Changing a minibinder against a multi-sensor hybrid histidine kinase

The target, a multi-sensor hybrid histidine kinase from Pseudomonadota, possibly a single domain of it: MSDADLNLLPLIDDEVIVELRDVMEDGFAELINIFLQDLPVQIEQLQGAIAQGNADDLYRVAHKLKSGCGSIGAPRLTELVRRLEQAGRQKTLEGAVELLRQAETVAGETVAGLQAQLN

The starting binder, 80 residues long: STEDYRKFRKKKAKKLLEKILKRLIKFIEEEGGGDDEDETLAAFLAAFESDNDDDLIEVIWDFIDSFLAEYRRERKKKRE

The predicted pose of the binder on its target:
Amino acid sequence: MSDADLNLLPLIDDEVIVELRDVMEDGFAELINIFLQDLPVQIEQLQGAIAQGNADDLYRVAHKLKSGCGSIGAPRLTELVRRLEQAGRQKTLEGAVELLRQAETVAGETVAGLQAQLN
Amino acid sequence: STEDYRKFRKKKAKKLLEKILKRLIKFIEEEGGGDDEDETLAAFLAAFESDNDDDLIEVIWDFIDSFLAEYRRERKKKRE
Repeated sequence: MSDADLNLLPLIDDEVIVELRDVMEDGFAELINIFLQDLPVQIEQLQGAIAQGNADDLYRVAHKLKSGCGSIGAPRLTELVRRLEQAGRQKTLEGAVELLRQAETVAGETVAGLQAQLN
Repeated sequence: STEDYRKFRKKKAKKLLEKILKRLIKFIEEEGGGDDEDETLAAFLAAFESDNDDDLIEVIWDFIDSFLAEYRRERKKKRE
């Protein structure tokens, strides 16, 4: 199955951000901050799962992170986490180290983009 | 302690979820939403309280996704 070109996906989906501001009002910053606080912990959990060869944990953690990434409007990070989730589901950890490395880089860029939204 | 931090984090997540649900109620009322949506919200709150677990953050994200879907549906109807 062919992979999508990650660089064609935006880091931040501006339309999602506008919608989140509209529906959340003064709760928008709180939502962003929960995502930012959880993200490094979830990345450490992905790293641990890959290092231990624990495909079930990789799936579980990636599945949770994918949900947050999608809902916060981070499509590039979402796609990388989806691939990590699939690796866990299929119990095929070959290549997961490289996927995680890419996810860590994109996560850093995504954090900067979301922090800019907090004014 | 670690347990104190988890309890604090869980309390923050629950408070944020309640805030989100209240905004959904307000959104429904301002758009003229029906009683079925209020009944669904009340049932969700009751079930959430009885089945409370450690993954409240995941529940928040699932609910945000559902809320945005409903928000987009209402915006589309207004264009017509």

The site is mostly helical. Target L20, V23, M24, L31, I34, F35 and I72 form a hydrophobic surface, with the acidic E19, D22, E25, D26, E30 and D38 around it and G68 and K64 on another helix. The binder meets it with helices 1 and 3. All structures and binding outcomes here are predicted, and none is measured. Each mutant is made from the running best, initially the starting binder, and compared with it. Changes are always to the binder.

L16K, in helix 1, lowers computed binding. The leucine rests against target E30, L31 and I34, while the lysine mutant cannot be placed confidently. The nearby glutamate apparently does not make up for putting a charge against two hydrophobic side chains.

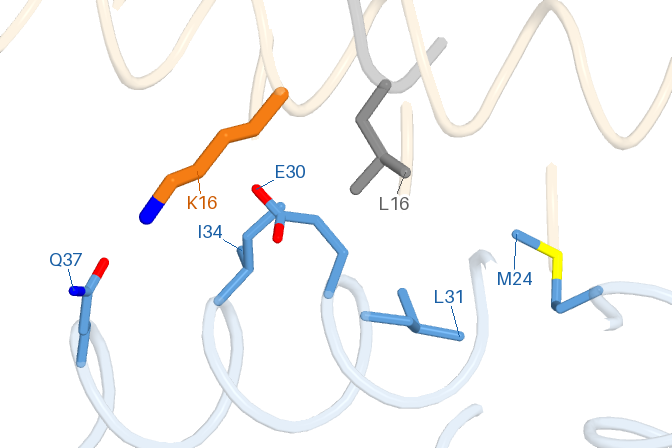
L16K near target E30, L31 and I34, with the old side chain gray, the new one orange and target residues blue. In every panel, a dashed line is a polar contact in that particular model; the text follows the consensus of the predictions, so the two can differ.

E58I, in helix 3, comes out behind in the prediction. The glutamate lies against target K64, and with isoleucine the binding mode becomes uncertain. An acid may suit that positive neighbor better, although they form no salt bridge.

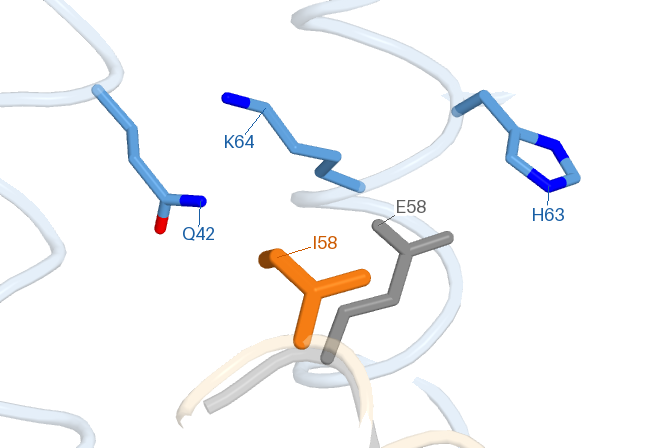
E58I near target H63 and K64.

L16Y is predicted to be damaging. No reliable arrangement replaces the leucine's fit against target E30, L31 and I34. Tyrosine is bulkier and has a polar tip, so together with lysine it suggests a preference for a compact, nonpolar side chain.

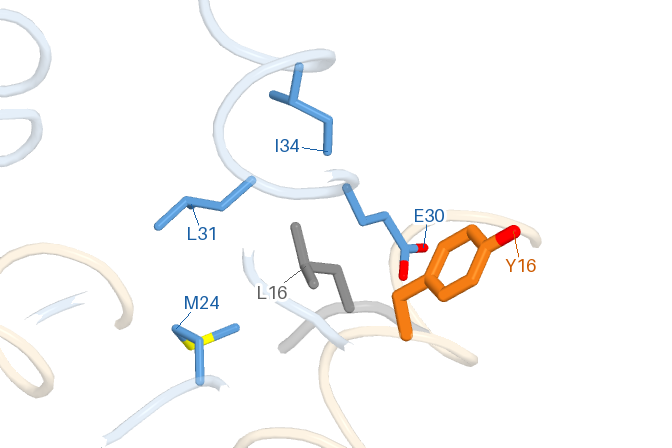
L16Y laid onto the earlier design's pose, near target E30, L31 and I34.

With R72N, in helix 3, computed binding goes down. The arginine lies along target E19 and forms a salt bridge with it. Asparagine is short and neutral, probably unable to do either, and the complex is left poorly defined.

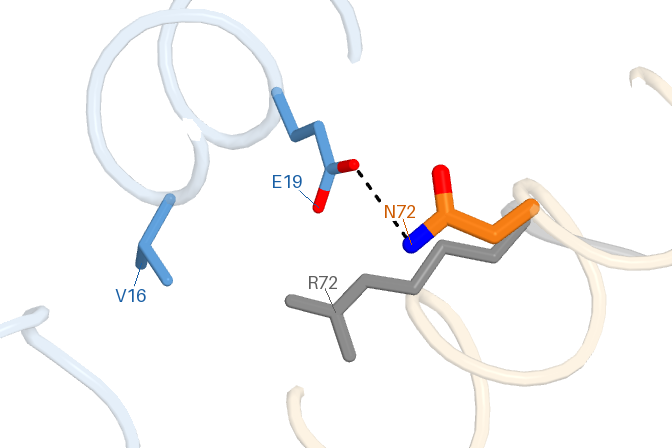
R72N near target V16 and E19.

R23Y, in helix 1, falls behind in the prediction. Arginine packs against target M24, hydrogen bonds to its backbone and pairs with target D26. Tyrosine shifts the packing and backbone bond to target V23 and adds a hydrogen bond to target E25. These seem an inadequate trade for a salt bridge on an acidic loop.

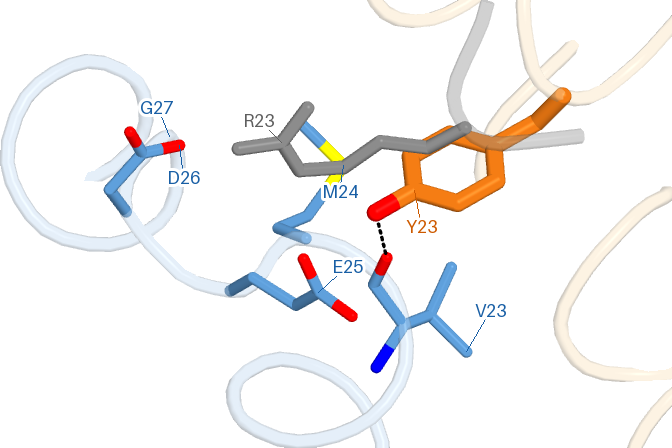
R23Y near target V23, M24, E25 and D26.

E58L with L68E, both in helix 3, sends computed binding sharply down. E58 meets target K64 and L68 covers target E19, L20 and V23, but the mutant has no dependable placement. An acid facing E19 and two hydrophobic residues is plausibly costly, though neither change is tested alone.

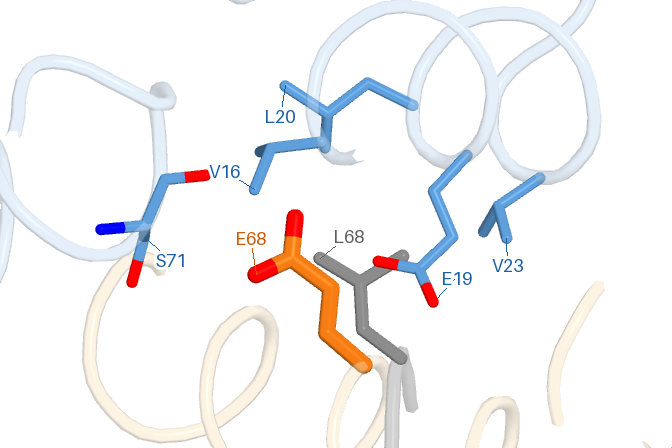
L68E near target E19, L20 and V23.

K19N with R72N comes out far behind in the prediction. The charges that pair with target E30 and E19, respectively, are both gone, and the pose is uncertain. The drop exceeds that of R72N alone, suggesting that K19, in helix 1, also contributes.

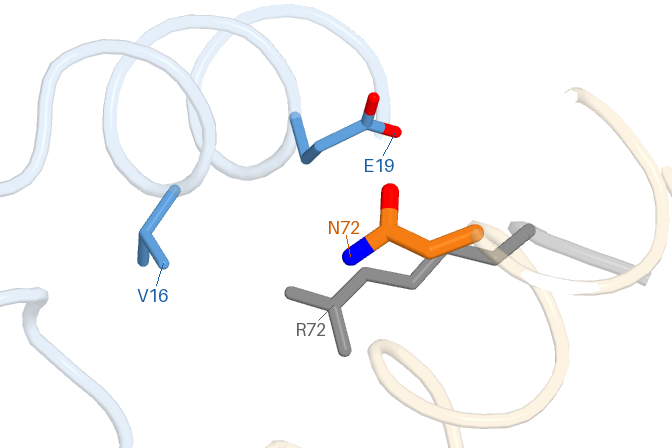
R72N near target V16 and E19.

R9F, in helix 1, raises computed binding substantially and becomes the running best. Arginine's salt bridge to target D38 gives way to a ring lying across target I34, Q37 and D38, and binder K12 gains a hydrogen bond to target Q37. Covering this edge of the hydrophobic surface appears to be worth more than the charge pair.

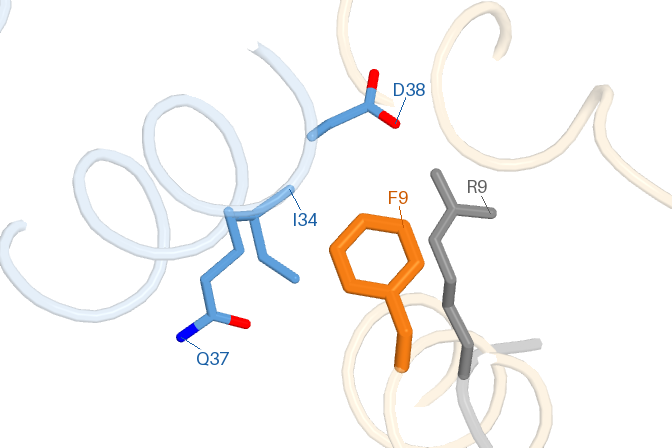
R9F near target I34, Q37 and D38.

K7E, in helix 1, is predicted to be tolerated, with essentially no change, and is not kept. Neither side chain has a lasting contact with the target, which probably explains why reversing the charge matters so little.

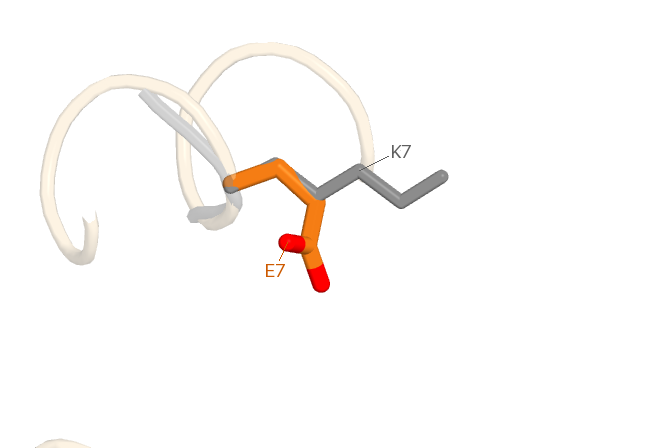
K7E, with no target residue close enough to be drawn.

With K19D, computed binding drops steeply. The lysine's salt bridge to target E30 disappears, and aspartate finds no stable partner. A negative charge facing this acidic rim may also be repelled.

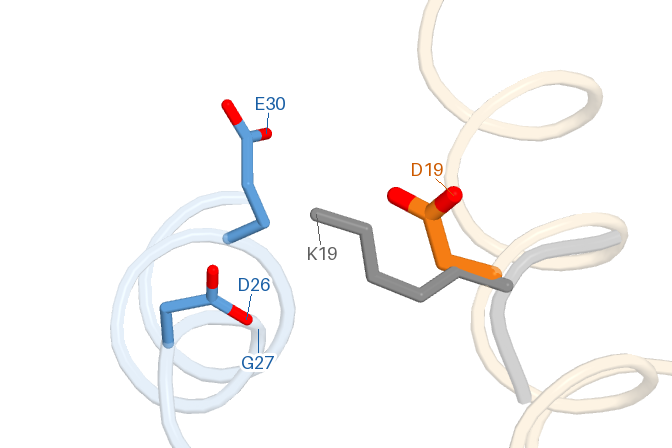
K19D near target D26, G27 and E30.

K12R with A43E leaves computed binding about level, and the running best stands. R12, in helix 1, keeps the hydrogen bond to target Q37, leans on target I34 and pairs with target E30. Meanwhile binder K19 loses E30 and binder F9 loses Q37, so gains and losses may cancel. Position 43, in helix 2, has no persistent target contact either way.

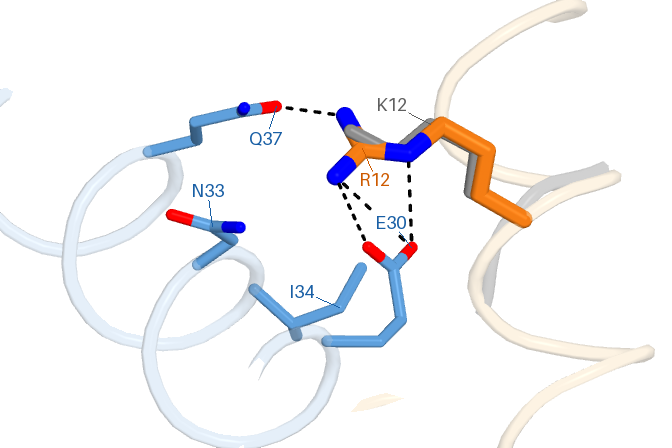
K12R near target E30, I34 and Q37.

R72H is predicted to be strongly damaging. In place of arginine's packing and salt bridge with target E19, there is no trustworthy pose. Histidine, like asparagine, is shorter and largely uncharged, pointing to a need for reach and positive charge.

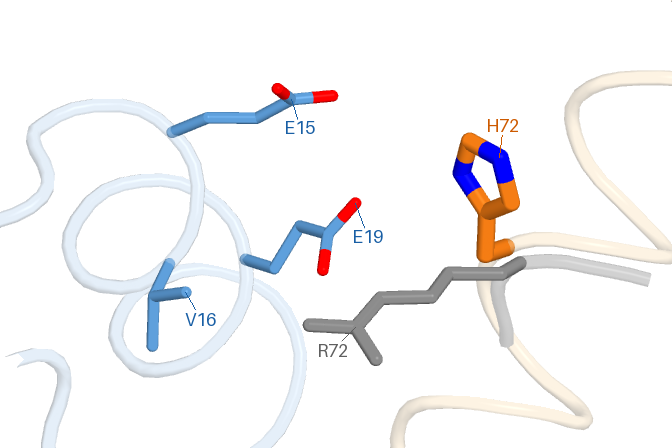
R72H near target E15, V16 and E19.

L16Y with Y71H lands far behind in the prediction. L16 sits on target E30, L31 and I34, while Y71, in helix 3, covers target E19, D22 and V23 and hydrogen bonds to D22. The mutant cannot be positioned reliably. L16Y was already unfavorable in the starting binder, so the share due to Y71H is unknown.

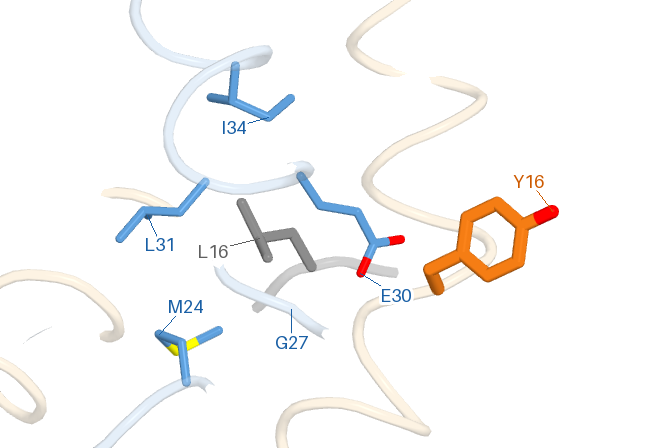
L16Y laid onto the earlier design's pose, near target E30, L31 and I34.

W61V, in helix 3, cuts computed binding heavily. Tryptophan spans target L31, F35, G68, S71 and I72, whereas valine yields no convincing complex. The glycine leaves room on the target surface that so small a side chain probably cannot fill.

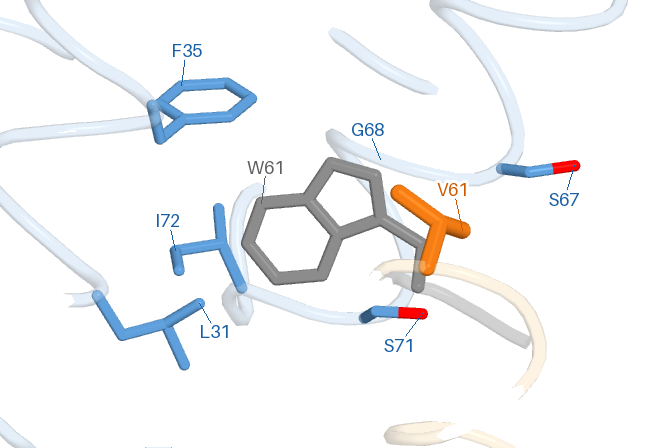
W61V near target L31, F35, G68, S71 and I72.

For L68W, computed binding goes down by a wide margin. Leucine fits against target E19, L20 and V23, and with tryptophan the placement is unresolved. Hydrophobicity alone seems insufficient here, as the large ring may crowd the helices apart.

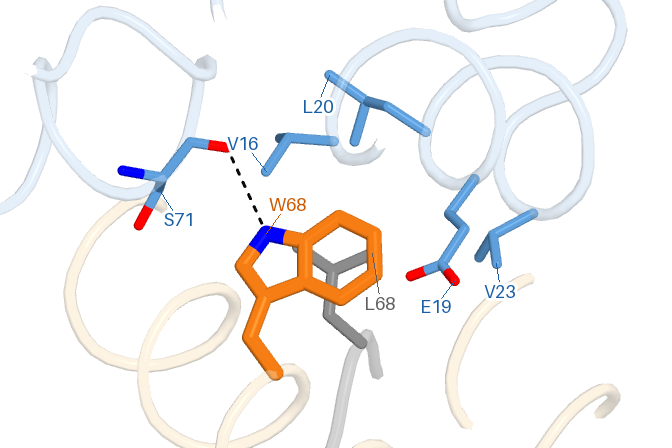
L68W near target E19, L20 and V23.

I60W, in helix 3, comes out well behind in the prediction. Isoleucine only grazes target L31, while tryptophan reaches target I34. Binder F8 also gains I34 and binder Y5 packs and hydrogen bonds with target D38, but binder F9 loses target I34, Q37 and D38. The ring seems to shift helix 1 out of a better arrangement.

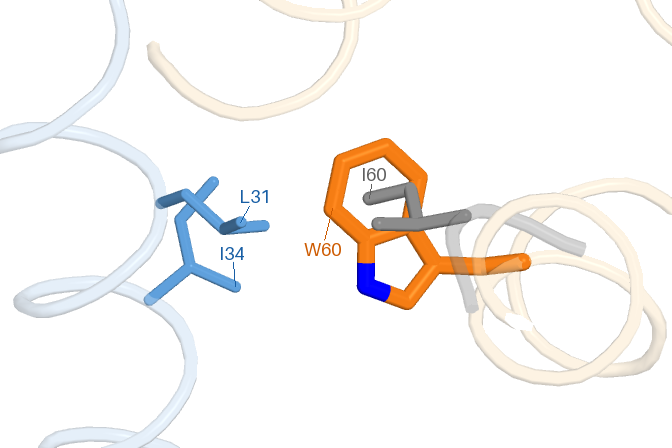
I60W near target L31 and I34.

R72N, now on the binder carrying F9, is predicted to be severely damaging. The arginine's hold on target E19 is again removed and the pose is again doubtful. The gain from F9 evidently does not cover for this distant salt bridge.

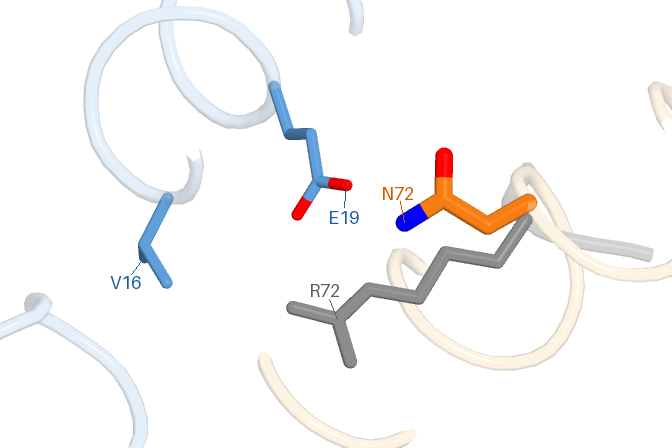
R72N laid onto the earlier design's pose, near target V16 and E19.

W61F with F67L, both in helix 3, is predicted to be advantageous and becomes the running best. F61 retains target L31, F35 and G68 but gives up S71 and I72. F67 packs against target V23, whereas L67 only brushes V23 and M24. Binder K12 also loses target Q37, and binder L68 loses target V23. These losses do not explain the gain, and neither change can take the credit alone. Phenylalanine may fill the space at 61 in a way valine cannot.

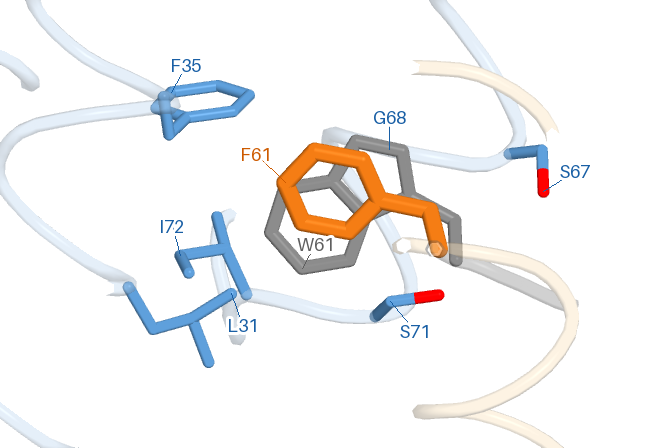
W61F near target L31, F35, G68, S71 and I72.

I60L with R73K brings a large fall in computed binding. L60 packs against target L31 and I34, more closely than isoleucine did, while position 73, in helix 3, makes no lasting target contact before or after. Binder L16 trades target I34 for M24 and G27, and binder K19 and R23 lose their salt bridges to target E30 and D26. As with I60W, closer packing at 60 may displace helix 1, though R73K cannot be ruled out.

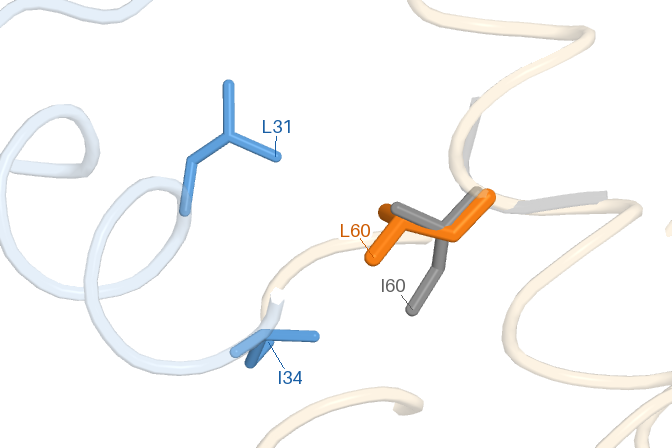
I60L near target L31 and I34.

The best design overall carries R9F, W61F and F67L, and comes out far ahead of the start in the prediction, with a confidently modelled interface: STEDYRKFFKKKAKKLLEKILKRLIKFIEEEGGGDDEDETLAAFLAAFESDNDDDLIEVIFDFIDSLLAEYRRERKKKRE

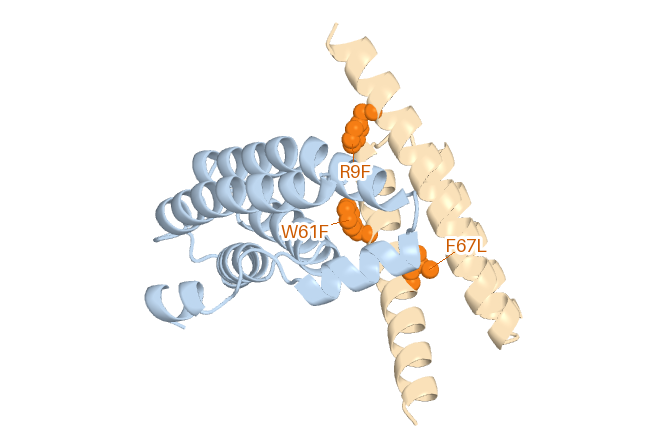
The final complex, with the target pale blue, the binder pale orange and side chains that differ from the start as orange spheres.

The predictions favor a closely fitted hydrophobic center. On the binder, that means F9 over target I34 and Q37, leucine at 16 against target L31 and I34, an aromatic ring at 61 over target L31, F35 and G68, and leucine at 68 against target E19 and L20. Phenylalanine at 61 is favored in combination with leucine at 67. Binder I20 and I64 cover target M24, and binder Y71 meets target D22 and V23, but none of these is tested alone.

Around that center, the predictions favor long, positive side chains on the binder: K19 toward target D26 and E30, R23 toward target E25 and D26, and R72 toward target E19, which binder R75 also reaches. Near target K64 they favor keeping binder E58, with binder D54 supplying a salt bridge.

They argue against charge or extra bulk at binder 16, tryptophan at 68, a small side chain at 61, an acid at 19 and loss of arginine at 23 or 72. Position 60 looks best left as isoleucine, since its added contacts come with losses along helix 1.